User: The target is a gamma-butyrobetaine hydroxylase-like N-terminal domain-containing protein from Pseudomonadota: MISPTEIVLDHPARTLTLSWPDGHTQRIGYAQLRVDCPCAECRKIRLDGGRVDARPDLTLDSLEAAGYGIRAVFGDGHARGIYPWPYLADMTARP
The starting nanobody is: EVQLVESGGGLVQAGGSLRLFCAASGFTSSYYYSAWLRQAPGKRREWVALIESDGSTEYADSVKDRFTISRDNAKNTVSLQMNSLKPEDTAIYFCAREIGPGRLLWGQGTQVTVSS

Folding the sequences together gives this model.
Amino acid sequence: MISPTEIVLDHPARTLTLSWPDGHTQRIGYAQLRVDCPCAECRKIRLDGGRVDARPDLTLDSLEAAGYGIRAVFGDGHARGIYPWPYLADMTARP
Amino acid sequence: EVQLVESGGGLVQAGGSLRLFCAASGFTSSYYYSAWLRQAPGKRREWVALIESDGSTEYADSVKDRFTISRDNAKNTVSLQMNSLKPEDTAIYFCAREIGPGRLLWGQGTQVTVSS
Repeated sequence: MISPTEIVLDHPARTLTLSWPDGHTQRIGYAQLRVDCPCAECRKIRLDGGRVDARPDLTLDSLEAAGYGIRAVFGDGHARGIYPWPYLADMTARP
Repeated sequence: EVQLVESGGGLVQAGGSLRLFCAASGFTSSYYYSAWLRQAPGKRREWVALIESDGSTEYADSVKDRFTISRDNAKNTVSLQMNSLKPEDTAIYFCAREIGPGRLLWGQGTQVTVSS
């Protein structure tokens, strides 16, 4: 299982930067992270044909280690999502 | 490009059984979940069954103990065994697969009609 060597939060930019062992870096916006939350509630919203929405100014209060990934605690109170490392690695910016 | 193709639908008498199949073409990852949903005429699409990447399953109350979702990773297929079918199970059945973070892909649907 491959995990990042470093995770850096940039609160003014509202981005998360992951550094991977192969040397590449990946930047993810807080809003994008929230939109792509893998928790059961967010999953059911997408299955029902809905969209998970995130404000552009959404804050990320903390990241908590979960062994196989991280749990994100957002400023809107949403903290149910645990993001496995492969899931994070697959995240891309939405057009 | 990943595409999902459902098959196995048809007309069946109440009390009968059908098995639906959902085949994926193209690349997919085993990290993501798959689901079956259905939409009856004039109703909202509703989820029916879900299988997690680790093989654990969840079912809607209306189909619990009658339907079984399963996955064959070698064939890149997901199936739905439907037993003890009732007229209210009549619907277009769709498979859905998560193909990336927050991204769902839907099949075209297969009609299941249960006559009394």
How does it sit on the target?

Expert: All structures and outcomes here are computed predictions, so real binding may differ. Numbering runs sequentially along each chain, not by an antibody scheme.

The nanobody covers two helical patches. On one, its Y31, Y32, P101 and G102 meet target P86, Y87, D90 and M91. On the other, its Y33, L37, W47, L104 and W106 lie against target R43, K44, R46 and L47, while its E52 and E58 form salt bridges to target R43 and K44, respectively.

User: The first trial mutates the nanobody with L50F/G102F/R103S. L50 grazes target R43 and L47, the G102 backbone hydrogen-bonds to target Y87, and R103 brushes target R94. What happens?

Expert: It scores far below the start, which remains the parent sequence, the best design so far. No reliable pose emerges. Either new ring may crowd the interface, but the mutations cannot be separated.

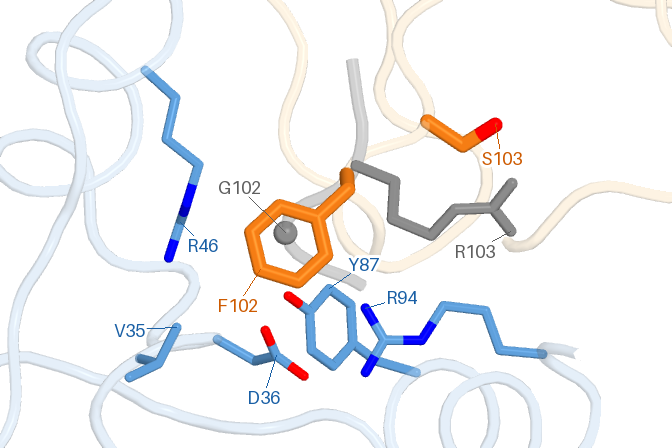
G102F and R103S near target D36, Y87 and R94, with old side chains gray, new ones orange and target residues blue. In every panel, a dashed line is a polar contact in that particular model; only those that persist from model to model count as bonds in the text.

User: What about Y33F/E52S/P101T? Y33 rests on target R43 and L47, E52 pairs with that arginine, and P101 touches target D36, Y87, D90 and M91.

Expert: This scores below the parent sequence. F33 and T101 keep their packing, and T101 adds hydrogen bonds to target Y87 and D90. S52 only hydrogen-bonds to target R43, so the lost charge pairing may outweigh those gains.

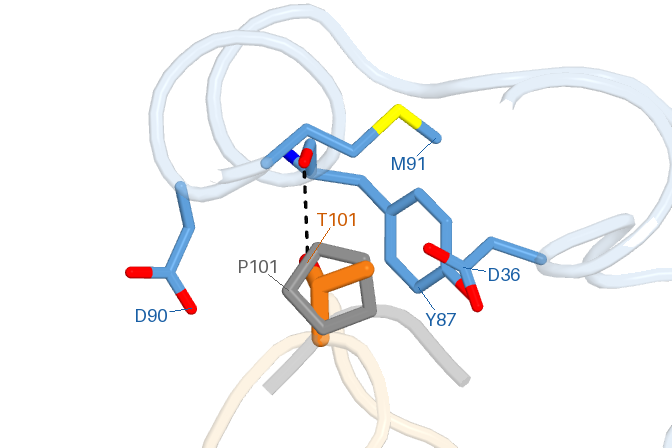
P101T among target D36, Y87, D90 and M91.

User: And Y31F/Y32I/L104V? Y31 contacts target P86, Y32 meets target Y87 and hydrogen-bonds to target D90, and L104 spans target R46 and L47.

Expert: It also scores below. F31 leaves target P86, I32 keeps only target Y87, and V104 reaches only target R46. Thinner contact on both patches probably explains it.

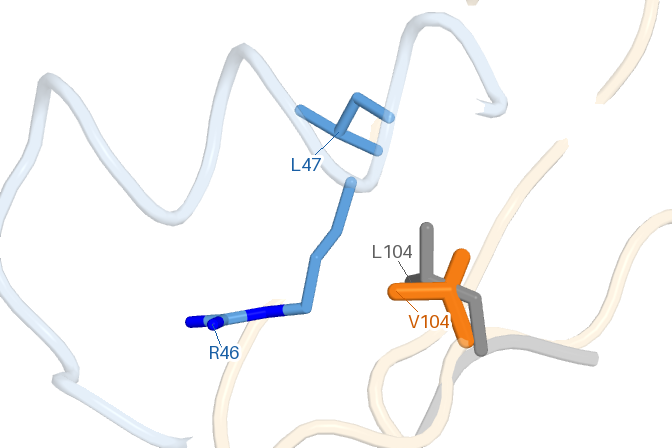
L104V beside target R46 and L47.

User: What does G102A do, where glycine's backbone bonds to target Y87?

Expert: It scores above the parent sequence and is carried forward. Alanine keeps that bond and adds packing against target D36 and R46, although binder P101 loses target D36. The methyl group likely fills a small gap.

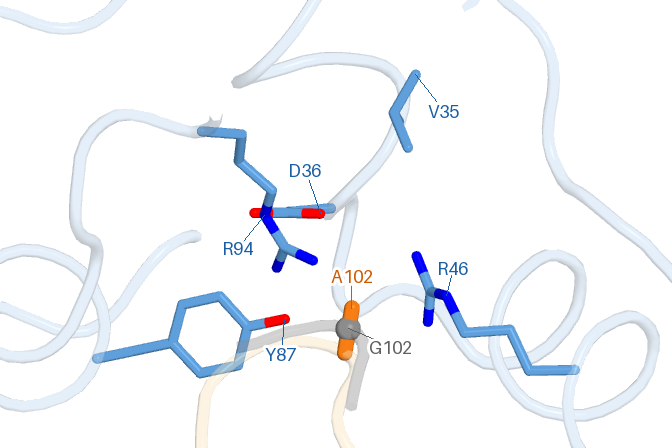
G102A with target D36, R46 and Y87.

User: Y32V/A102I changes that alanine and the tyrosine contacting target Y87 and D90. How does it fare?

Expert: The pair scores far below. V32 has no steady contact. I102 still touches target D36 and R46 but loses the backbone bond, and binder L104 comes off target R46. The branched isoleucine may push CDR3 out of place.

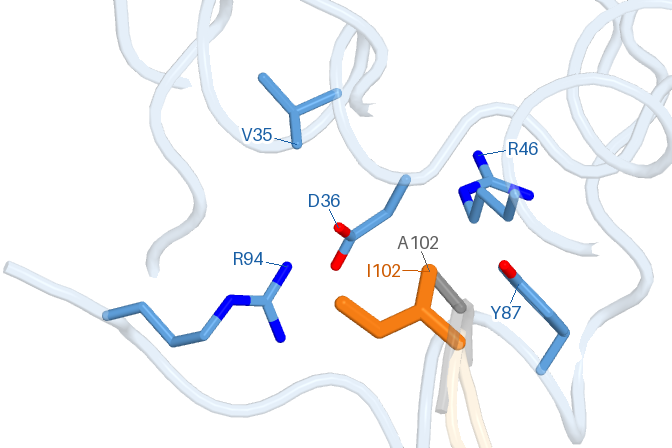
A102I with target D36, R46 and Y87.

User: What about Y33F/L50V/L104F? Y33 and, faintly, L50 touch target R43 and L47, while L104 covers target R46 and L47.

Expert: That scores below the parent sequence. F33 keeps its partners, V50 skims target K44 and L47, and F104 trades target R46 for R43. Binder E98 gains a salt bridge to target R43, which apparently does not make up for the altered packing.

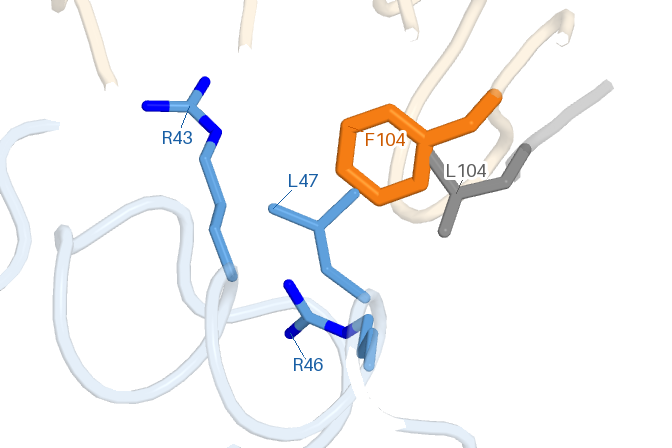
L104F near target R43, R46 and L47.

User: And Y33F/A102W, with Y33 on target R43 and L47, and A102 against target D36, R46 and Y87?

Expert: It scores far below, with no dependable placement. Since F33 keeps its contacts in other trials, the likelier cause is a tryptophan too large for alanine's space.

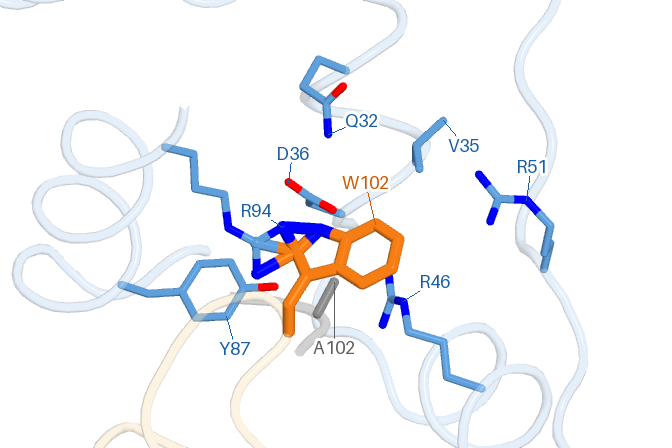
A102W among target V35, D36, R46 and Y87.

User: S53R/G100R changes two residues without steady target contacts. Does it matter?

Expert: Yes, it scores above and becomes the parent sequence. R100 hydrogen-bonds to target T92, in a loop, while R53 finds no steady partner. The longer reach at position 100 may be what helps, though neither mutation is tested alone.

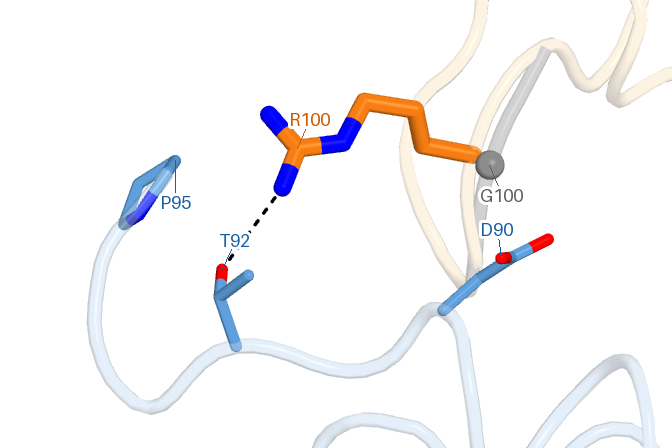
G100R near target D90, T92 and P95.

User: How about R100P/L104V, replacing that link to target T92 and the leucine on target R46 and L47?

Expert: This scores far below, and the complex cannot be modelled confidently. Proline lacks arginine's hydrogen-bonding groups and may bend CDR3, while valine offers less reach than leucine.

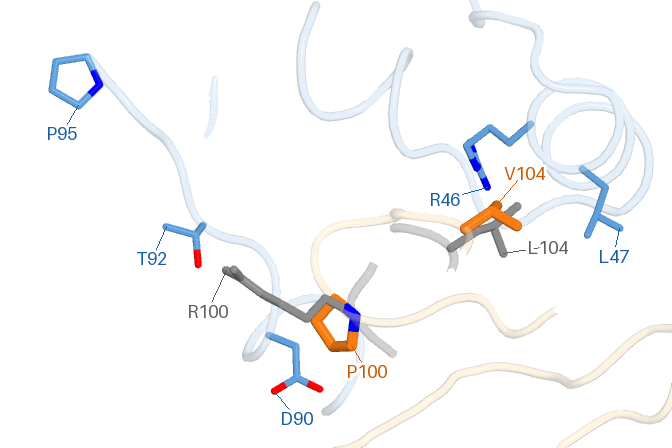
R100P and L104V with target R46, L47 and T92.

User: What does Y32L do alone? The tyrosine lies against target Y87 and D90 and hydrogen-bonds to the latter.

Expert: Leucine scores below the parent sequence. It keeps target Y87 but loses target D90, and the backbone bond from binder A102 disappears too. Hydrophobic packing alone seems insufficient here.

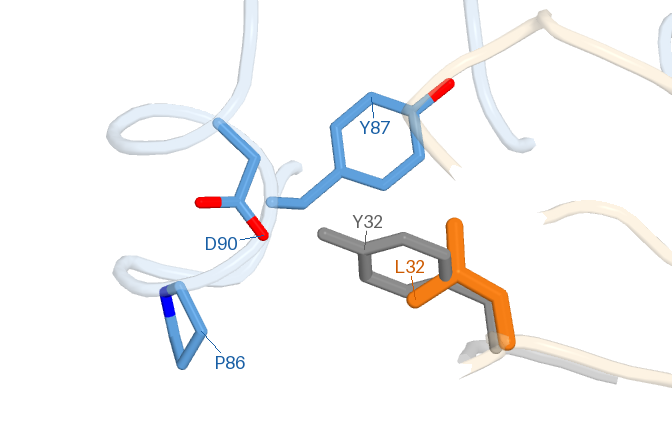
Y32L beside target P86, Y87 and D90.

User: And P101I, where proline nestles against target Y87, D90 and M91?

Expert: It scores far below, without a trustworthy pose. Proline's compact ring probably fits this surface and shapes the loop in a way isoleucine cannot.

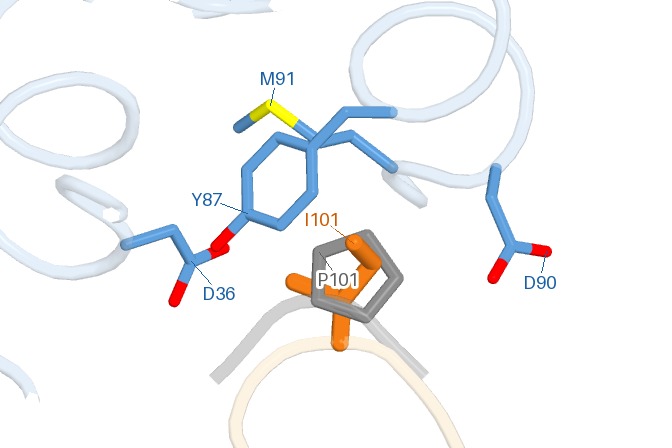
P101I among target D36, Y87, D90 and M91.

User: What about R103K? The arginine now has no lasting target contact.

Expert: It scores about level with the parent sequence, so R103 stays. Lysine makes no steady contact either, and keeps the positive charge.

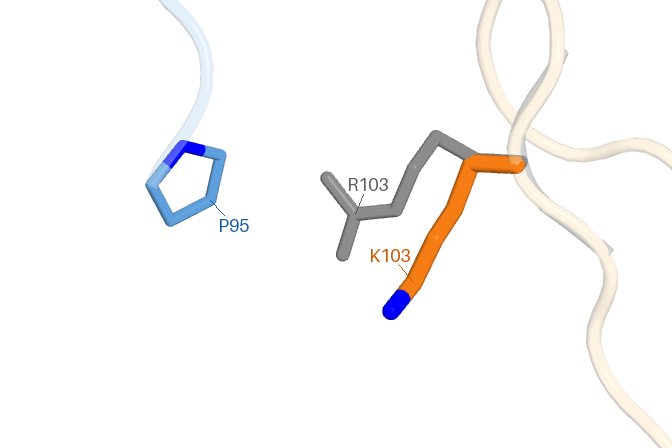
R103K near target P95.

User: In L50Y/E98L, L50 only grazes target R43, and E98 target Y87. What follows?

Expert: The design scores far below and has no convincing pose. Those faint contacts do not explain the drop. Tyrosine may be too bulky, or the glutamate's charge may matter near target R43.

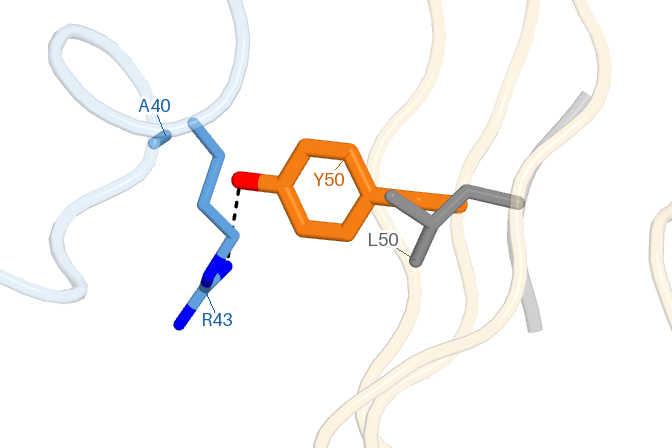
L50Y beside target A40 and R43.

User: And Y33W/E52I? Y33 lies on target R43 and L47, and E52 forms a salt bridge with that arginine.

Expert: This too scores far below. W33 keeps both partners, but I52 hardly reaches target R43, and binder A102 loses its backbone bond. Binder L50 gains packing and E58 a salt bridge with target R43, yet these seem poor substitutes for the original arrangement.

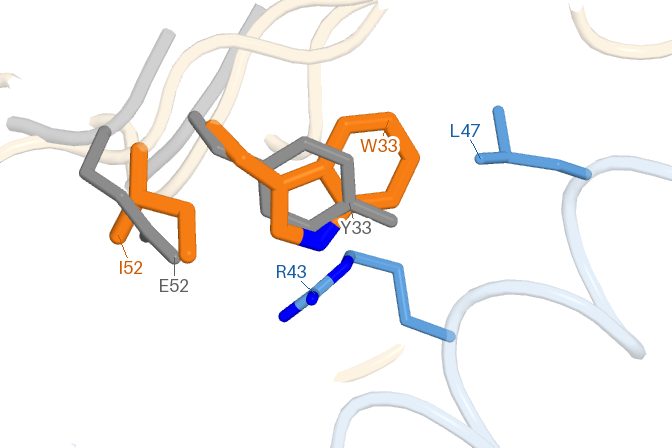
Y33W and E52I with target R43 and L47.

User: What does A35V do, where alanine sits against target L47?

Expert: It scores about the same, and A35 is kept. Valine only brushes target L47, and binder Y33 loses that contact, so the extra bulk appears to add nothing.

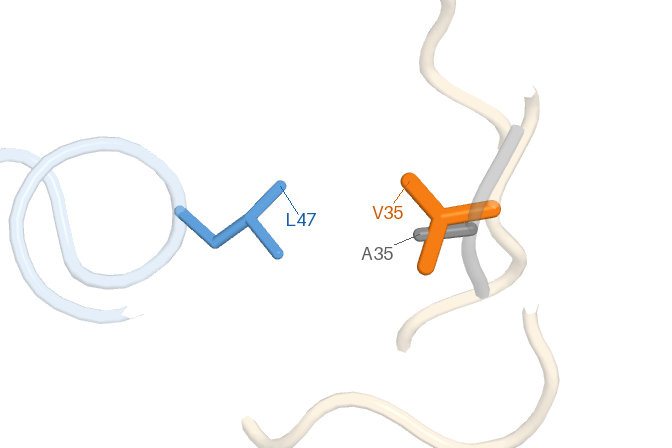
A35V beside target L47.

User: How about Y31F/Y32H/L50G? Y31 now lacks a steady contact, Y32 engages target Y87 and D90, and L50 skims target R43.

Expert: The combination scores above the parent sequence and replaces it. H32 preserves the packing and the hydrogen bond to target D90, while F31 and G50 have no steady partners. Binder R53 now reaches target P86, and binder Y33 and A35 leave target L47. Smaller residues may let the nanobody settle differently, but no single mutation can take the credit.

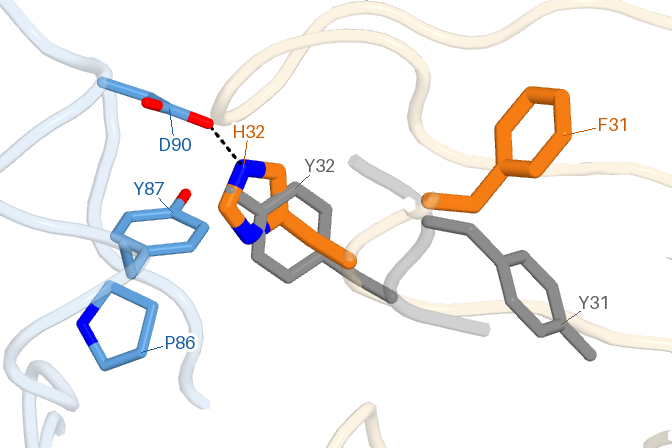
Y31F and Y32H near target P86, Y87 and D90.

User: Which design is best overall?

Expert: The one carrying Y31F/Y32H/L50G/S53R/G100R/G102A, which scores far above the start and has a confidently predicted interface: EVQLVESGGGLVQAGGSLRLFCAASGFTSSFHYSAWLRQAPGKRREWVAGIERDGSTEYADSVKDRFTISRDNAKNTVSLQMNSLKPEDTAIYFCAREIRPARLLWGQGTQVTVSS

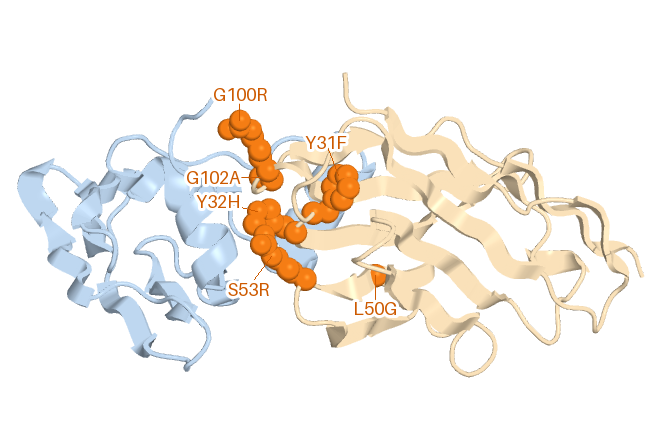
The final complex, with the target pale blue, the binder pale orange and side chains that differ from the start as orange spheres.

User: What does this target want from a binder?

Expert: Around target Y87 and D90, the predictions favor a hydrogen-bonding ring, histidine or tyrosine, at binder position 32 and proline at 101. Alanine suits 102, reaching target D36 and R46 while its backbone bonds to target Y87.

On the other patch, they favor binder Y33 and the acidic E52 and E98 around target R43, with hydrophobic L37, L104 and W106 covering target L47. Arginines at binder positions 53 and 100 are favored as a pair.

They disfavor aliphatic residues at binder position 32 and isoleucine at 101. Designs with bulk at 102, aromatics at 50, or replacements for E52 or L104 also score below their parent sequences, though that evidence comes only from combined mutations.